Q: The target is a response regulator from Comamonadaceae.

Target sequence: SGERPYRILVVEDSFLVVTLLEEIFEGLGWLFVGPATRVVDALDLARTGDFDAALLDVNLNGEMSWEVARVLAERGVPFVFSTGYNMKTVLPADLSGTAVISKPFRISDVADKIRETIAIRRAGK

Starting minibinder: MLDLKEEFRRAFFELARAKSPEEREEKRRRYRRILARVQEDKGVSEEDKEVARLLADYIEEKVSQ

A model of the two together, with the target as the first chain:
Amino acid sequence: SGERPYRILVVEDSFLVVTLLEEIFEGLGWLFVGPATRVVDALDLARTGDFDAALLDVNLNGEMSWEVARVLAERGVPFVFSTGYNMKTVLPADLSGTAVISKPFRISDVADKIRETIAIRRAGK
Amino acid sequence: MLDLKEEFRRAFFELARAKSPEEREEKRRRYRRILARVQEDKGVSEEDKEVARLLADYIEEKVSQ
């Protein structure tokens, strides 16, 4: 109960997925940053925004979110990719170690993966 | 102008925030009608229909407690 609420950047173009994430974050007491529905808007937030981690849709309205991920990696901000159901997505080599969650999400899986990714980043310092 | 997915989102949160048994039942009936419309709408992707069903399972469990 002494932890500050996480601020999570959400890069996602599906309105209903955003709705699910809003409910998840409300239940956890986490702060929802975004959503960014286009890569250009996500890049603006990724370069300068104040958040603890990000959840990135791999295919954002027909654009891949690779550059957003690279900006976050350069800033040392942990992130998790989300992919569409049954999509076989090959991550670029420089991003191949990134955690990935498949849609549709289970509520506990999203929260646990984000917590895990933050913990790994903080422990590796 | 609201589209069907926005109507669904509003119905979802209205049900989640209902304060009395009578209001909850009213919002549940409306919510279920809108969910059925989402499931049959050709403009809603199959992925979004699956997310709508996940949201429906979540809210039904939450309000039944």

A: All structures and outcomes here are computed rather than measured, so real binding may differ.

Q: What does swapping the binder's phenylalanine 12 to tyrosine do?

A: Predicted affinity is about the same. In helix 1, Phe12 rests against the target's Thr19 and Glu23. Tyrosine keeps only Glu23, and the binder's Tyr58 loses its hydrogen bond to that residue. The starting design remains the parent sequence, which only an improved mutant replaces.

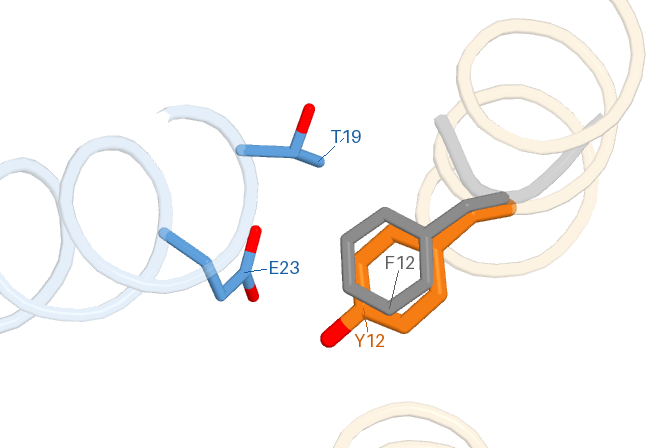
Phenylalanine 12 to tyrosine, with the old side chain gray, the new one orange, and target Thr19 and Glu23 blue. Each close-up shows one of several predicted models, with close polar atoms joined by dashes; only those that persist from model to model count as bonds in the text.

Q: And glutamate 50 to serine with leucine 54 to methionine, in helix 3?

A: This mutant is a comparable predicted binder. Either residue at 50 only grazes the target's Tyr85 and Pro104. Leu54 brushes target Leu20 and Phe105, while methionine settles against Pro104 without evident benefit.

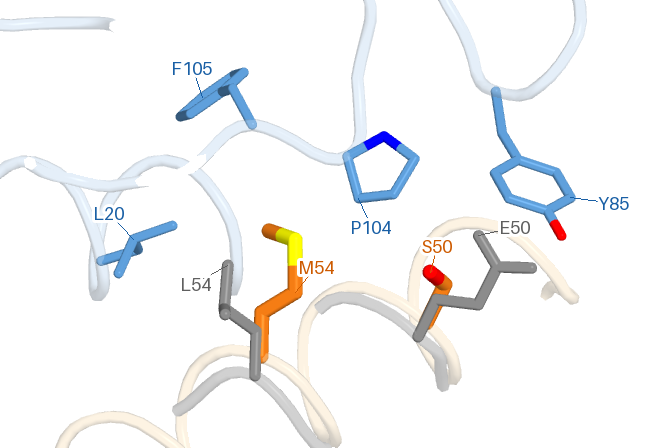
Leucine 54 to methionine and glutamate 50 to serine, with target Leu20, Tyr85, Pro104 and Phe105.

Q: What about phenylalanine 13 to tyrosine, in helix 1?

A: Predicted affinity holds steady. The ring still lies against target Thr19, and the added hydroxyl allows a hydrogen bond to Glu22, which may merely replace bonds to water.

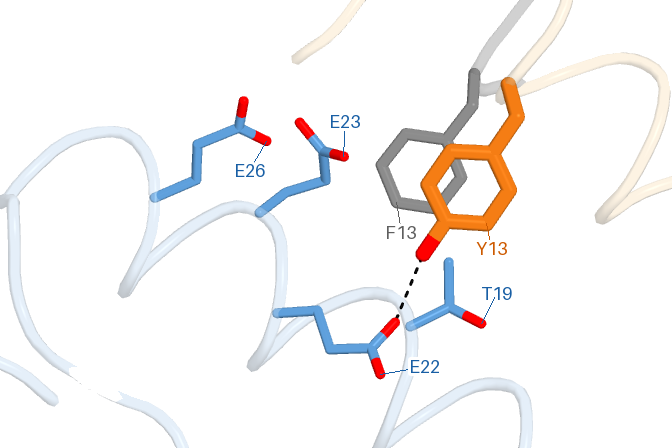
Phenylalanine 13 to tyrosine, near target Thr19, Glu22 and Glu23.

Q: Lysine 5 to leucine with aspartate 48 to asparagine?

A: Little change in affinity is expected. In helix 1, Leu5 keeps lysine's contact with target Leu16 and adds Phe15. In helix 3, Asn48 retains the hydrogen bond to target Ser14 and adds one to the Leu16 backbone, while the binder's Phe12 loses touch with Thr19.

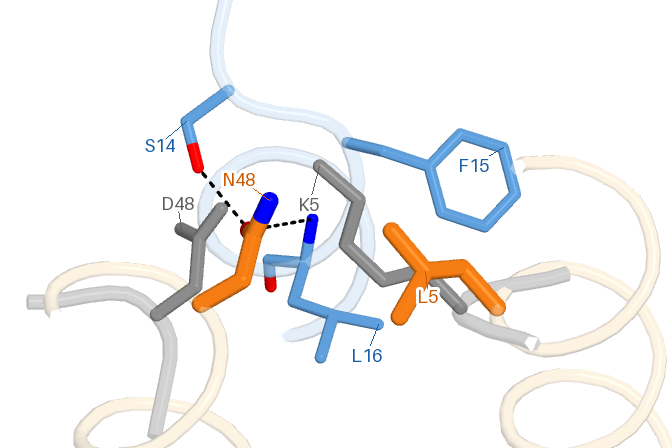
Aspartate 48 to asparagine and lysine 5 to leucine, with target Ser14, Phe15 and Leu16.

Q: How about arginine 9 to alanine with glutamate 47 to proline?

A: Predicted affinity decreases, and the mutant cannot be placed reliably. Arg9, in helix 1, lies against the target's Phe15, hydrogen-bonds to Thr19 and forms a salt bridge with Glu22, whereas Glu47 only skims target Gly84 and Tyr85. Alanine's short reach could be responsible, or proline might disturb helix 3.

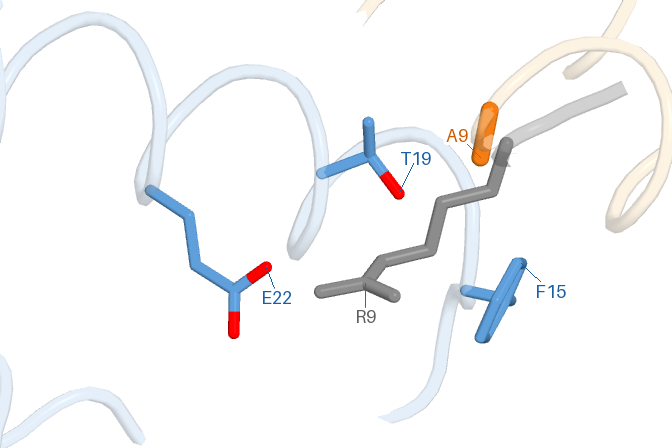
Arginine 9 to alanine, with target Phe15, Thr19 and Glu22.

Q: Phenylalanine 13 to alanine with glutamate 50 to arginine?

A: This is a poorer predicted binder, with no dependable binding arrangement. It removes the ring covering target Thr19 and reverses a charge near target Tyr85 and Pro104. Either could matter.

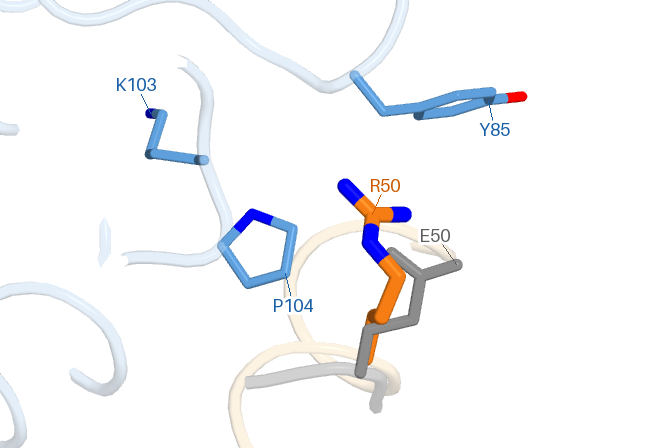
Glutamate 50 to arginine, near target Tyr85, Lys103 and Pro104.

Q: What follows from arginine 9 to glutamine with valine 51 to threonine?

A: Predicted affinity is essentially unchanged. Gln9 preserves the contacts with target Phe15 and Thr19, including the hydrogen bond, so the lost salt bridge seems dispensable. In helix 3, Thr51, similar in shape to valine, keeps target Leu16 and Val17 and adds Leu20.

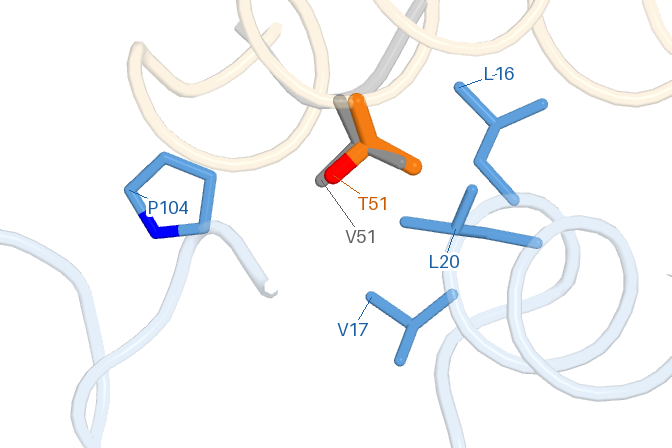
Valine 51 to threonine, with target Leu16, Val17 and Leu20.

Q: And glutamate 6 to arginine with glutamine 39 to methionine?

A: The pair is expected to enhance affinity, and this mutant becomes the parent sequence. Position 6, in helix 1, touches target Phe15 before and after, while position 39, in helix 2, has no lasting target contact either way. The contacts do not explain the gain, and neither swap can be credited alone.

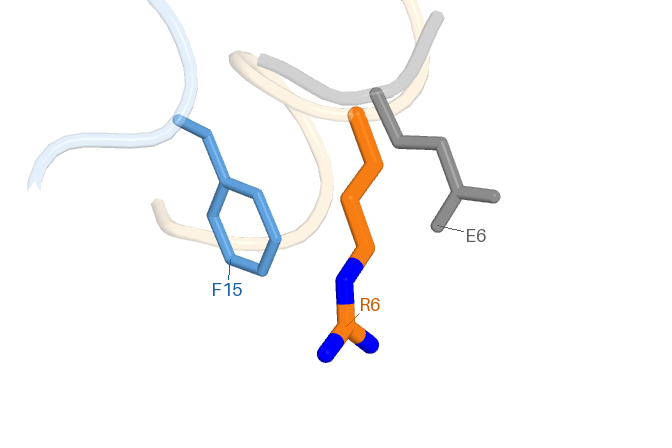
Glutamate 6 to arginine, beside target Phe15.

Q: Leucine 54 to methionine with leucine 55 to lysine?

A: Predicted affinity decreases sharply, and the binder's placement becomes uncertain. In the parent's helix 3, Leu54 meets target Pro104, and Leu55 covers target Thr19 and Leu20. Since Met54 is tolerated in an earlier mutant, burying a charge at 55 is the likelier cause.

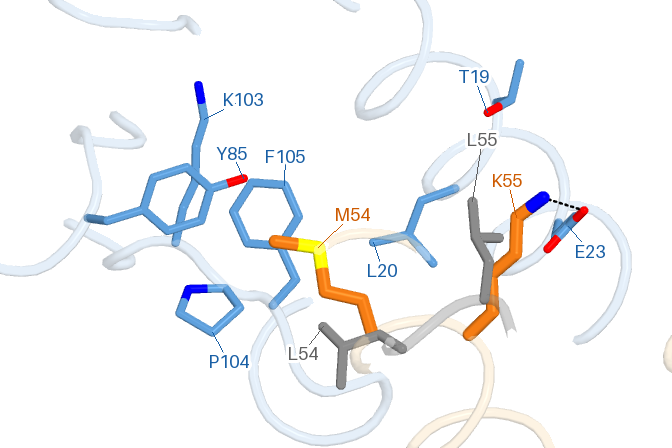
Leucine 55 to lysine and leucine 54 to methionine, with target Thr19, Leu20, Glu23 and Pro104.

Q: What does phenylalanine 12 to leucine do?

A: Predicted affinity increases greatly, and the swap joins the parent sequence. Leu12 gives up the ring's contacts with target Thr19 and Glu23 and makes no steady replacements. The binder's Phe13 now rests on Glu23, while Tyr58 loses its hydrogen bond there. Perhaps the smaller side chain lets neighbouring residues seat better.

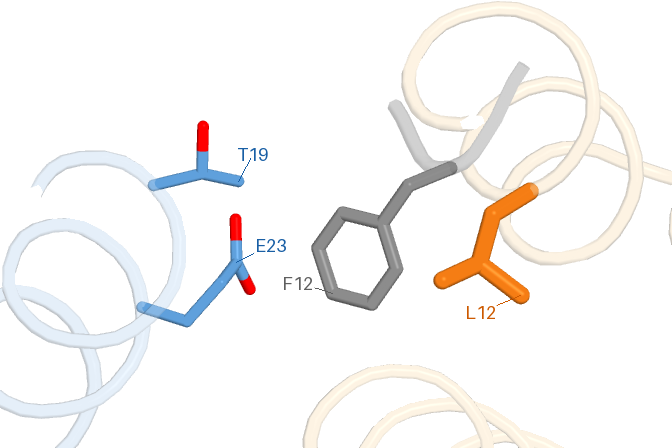
Phenylalanine 12 to leucine, with target Thr19 and Glu23.

Q: Phenylalanine 8 to tyrosine with valine 51 to alanine?

A: This is a better predicted binder, and both swaps carry forward. In helix 1, Tyr8 leans on target Leu16, which phenylalanine only grazes. Ala51 keeps target Leu16 and Val17 but releases Leu20. The binder's Asp48 trades its Ser14 hydrogen bond for one to the Leu16 backbone, and Arg9 loses its salt bridge. A closer fit around Leu16 is plausible, though either swap could be responsible.

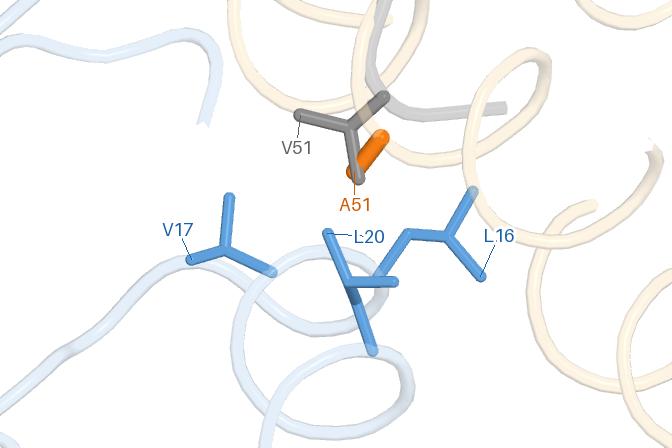
Valine 51 to alanine, with target Leu16, Val17 and Leu20.

Q: How about leucine 54 to isoleucine with aspartate 57 to glutamate?

A: Affinity is expected to stay similar. Isoleucine offers the same hydrophobic contacts with target Leu20 and Pro104, and the binder's position 57, in helix 3, stays off the interface.

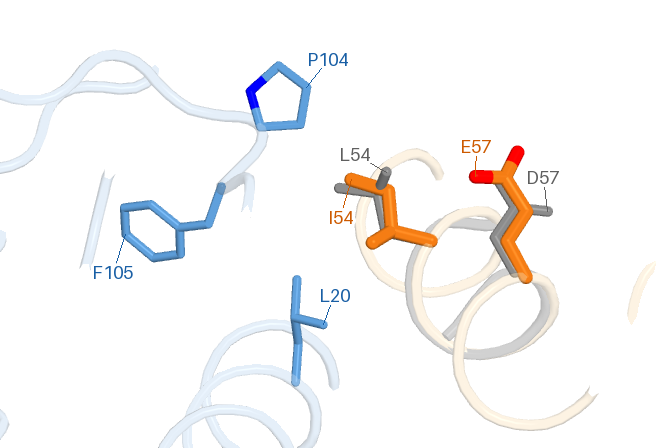
Leucine 54 to isoleucine and aspartate 57 to glutamate, with target Leu20, Pro104 and Phe105.

Q: And aspartate 57 to glutamate alone?

A: Predicted affinity hardly moves. Neither acidic side chain holds onto the target, and although the binder's Ala51 picks up target Leu20, the parent sequence stands.

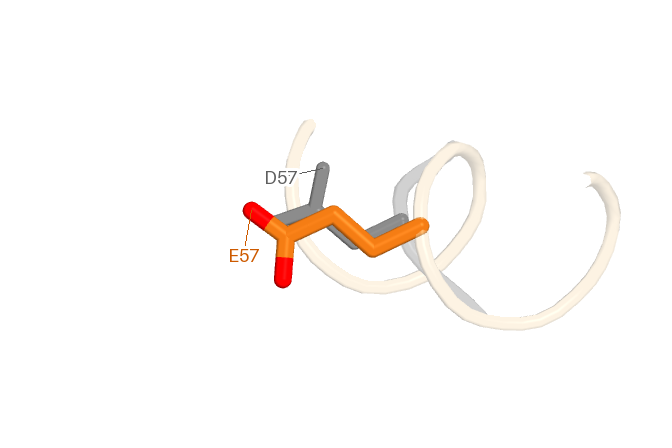
Aspartate 57 to glutamate, with no target residue near enough to draw.

Q: Aspartate 48 to leucine with leucine 55 to isoleucine?

A: These swaps are expected to reduce affinity greatly, and no reliable complex emerges. The parent's Asp48 hydrogen-bonds to the backbone of target Leu16 and Val17, which a leucine side chain cannot do. Leu55 fits against target Leu16, Thr19, Leu20 and Glu23, where isoleucine's different branching may sit badly.

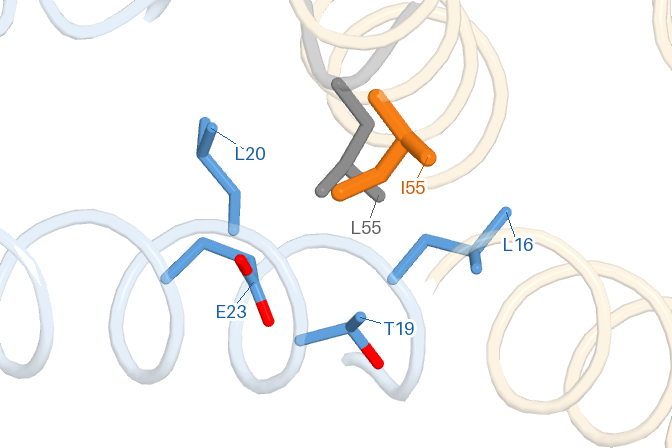
Leucine 55 to isoleucine, overlaid on the parent's pose, with target Leu16, Thr19, Leu20 and Glu23.

Q: What about lysine 42 to proline with glutamate 47 to aspartate?

A: The mutant is a similar predicted binder. Position 42 lies in a loop without steady target contact. Asp47 keeps the salt bridge to target Lys103, remains near the target's like-charged Glu12 and Asp57, and hydrogen-bonds to the Tyr85 backbone instead of Ser14.

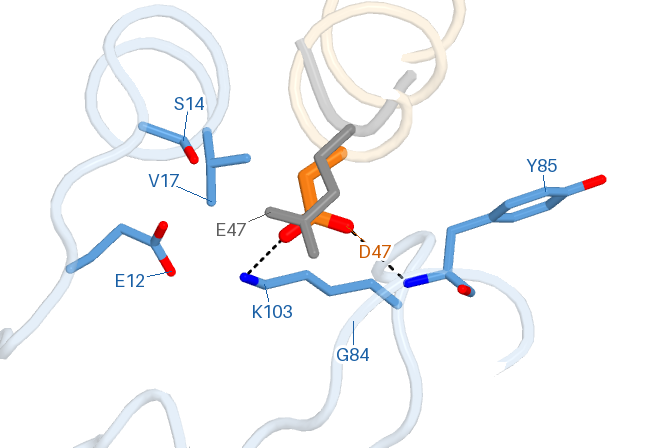
Glutamate 47 to aspartate, with target Glu12, Ser14, Tyr85 and Lys103.

Q: Aspartate 48 to methionine with leucine 55 to alanine?

A: This is a far poorer predicted binder, with no trustworthy placement. Methionine cannot reproduce aspartate's hydrogen bonds to the target backbone, and alanine probably leaves a gap over target Thr19 and Leu20. The two effects cannot be separated.

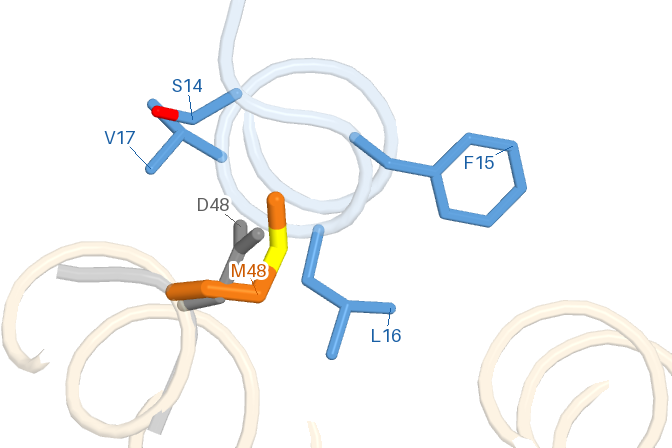
Aspartate 48 to methionine, overlaid on the parent's pose, with target Ser14, Phe15, Leu16 and Val17.

Q: And arginine 9 to threonine with leucine 55 to asparagine?

A: Predicted affinity decreases steeply, leaving the new contacts uncertain. Asparagine brings a polar amide to leucine's largely hydrophobic site, while threonine may fall short of arginine's reach across target Phe15 and Thr19.

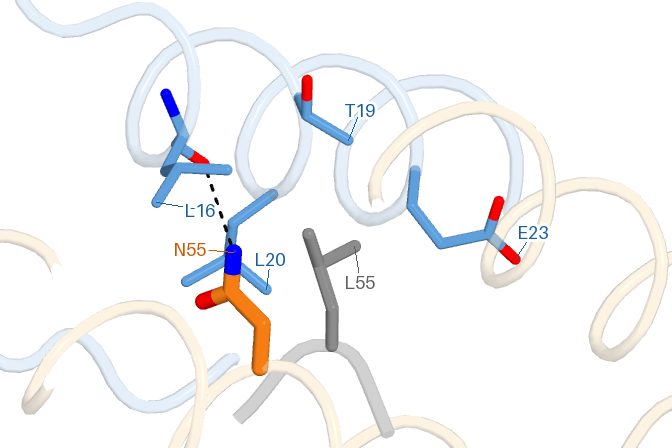
Leucine 55 to asparagine, with target Leu16, Thr19, Leu20 and Glu23.

Q: Arginine 6 to tryptophan with arginine 9 to valine?

A: The pair is expected to reduce affinity. Both positions still touch target Phe15, and Val9 keeps Thr19. However, the binder's Leu2 loses Phe15, and its Tyr8 and Leu55 lose Leu16, suggesting that the new shapes loosen the surrounding fit.

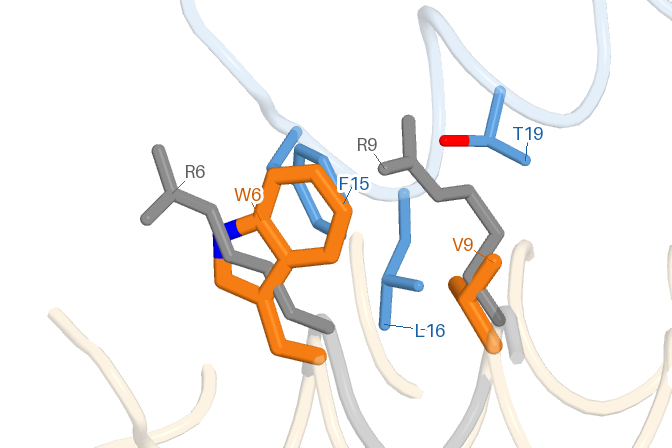
Arginine 9 to valine and arginine 6 to tryptophan, with target Phe15, Leu16 and Thr19.

Q: What about arginine 6 to methionine with glutamate 47 to tyrosine?

A: Predicted affinity decreases greatly. Met6 still meets target Phe15. Tyr47 lies against target Gly84 and Lys103 but forfeits the Lys103 salt bridge and Ser14 hydrogen bond. The binder's Asp48 also loses its bond to Val17, and Leu55 loses Leu16. These losses may outweigh relief from the nearby target acids, though removing Arg6 could contribute too.

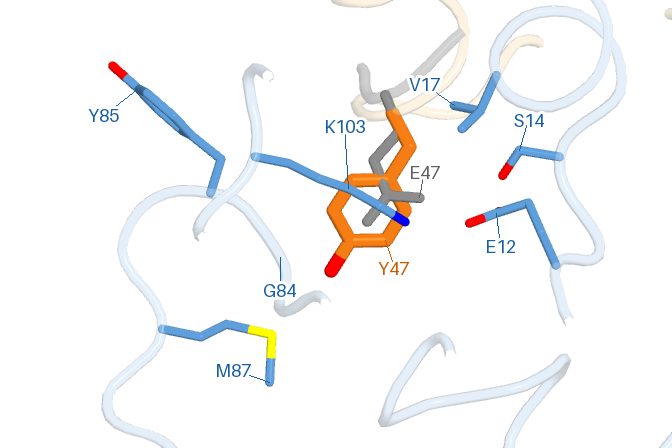
Glutamate 47 to tyrosine, with target Glu12, Ser14, Gly84 and Lys103.

Q: Which design is best overall?

A: It combines glutamate 6 to arginine, phenylalanine 8 to tyrosine, phenylalanine 12 to leucine, glutamine 39 to methionine and valine 51 to alanine. It is a far better predicted binder than the start, with a confidently modelled interface.

Final sequence: MLDLKREYRRALFELARAKSPEEREEKRRRYRRILARVMEDKGVSEEDKEAARLLADYIEEKVSQ

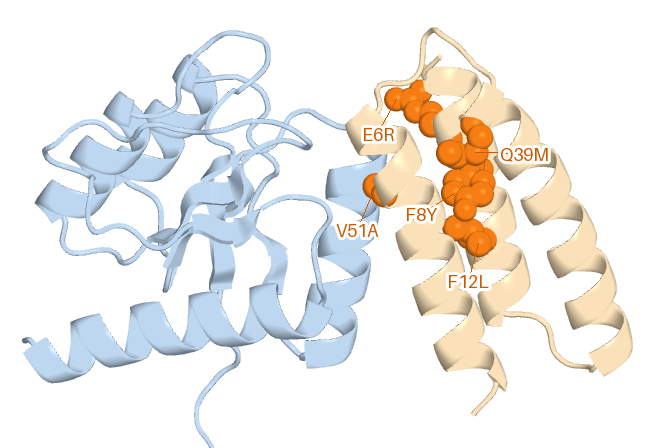
The final complex, with the target pale blue, the binder pale orange and side chains changed from the start as orange spheres.

Q: What does this target want from a binder?

A: The predictions favor covering the target's Phe15, Leu16, Thr19 and Leu20 with helices 1 and 3. Helix 1 supplies long side chains at 6 and 9 and rings at 8 and 13, with leucine preferred over an aromatic at 12. Helix 3 supplies a small residue at 51, a hydrophobic one at 54 and leucine at 55.

Around that patch, they favor an acid at 47 facing target Lys103, aspartate or asparagine at 48 to bond with the target backbone, and Tyr58 and Lys62 left beside target Glu23. They disfavor replacing Leu55, making 48 hydrophobic, removing the acid at 47, or putting short side chains at 9 or 13, although each of these warnings rests on paired swaps.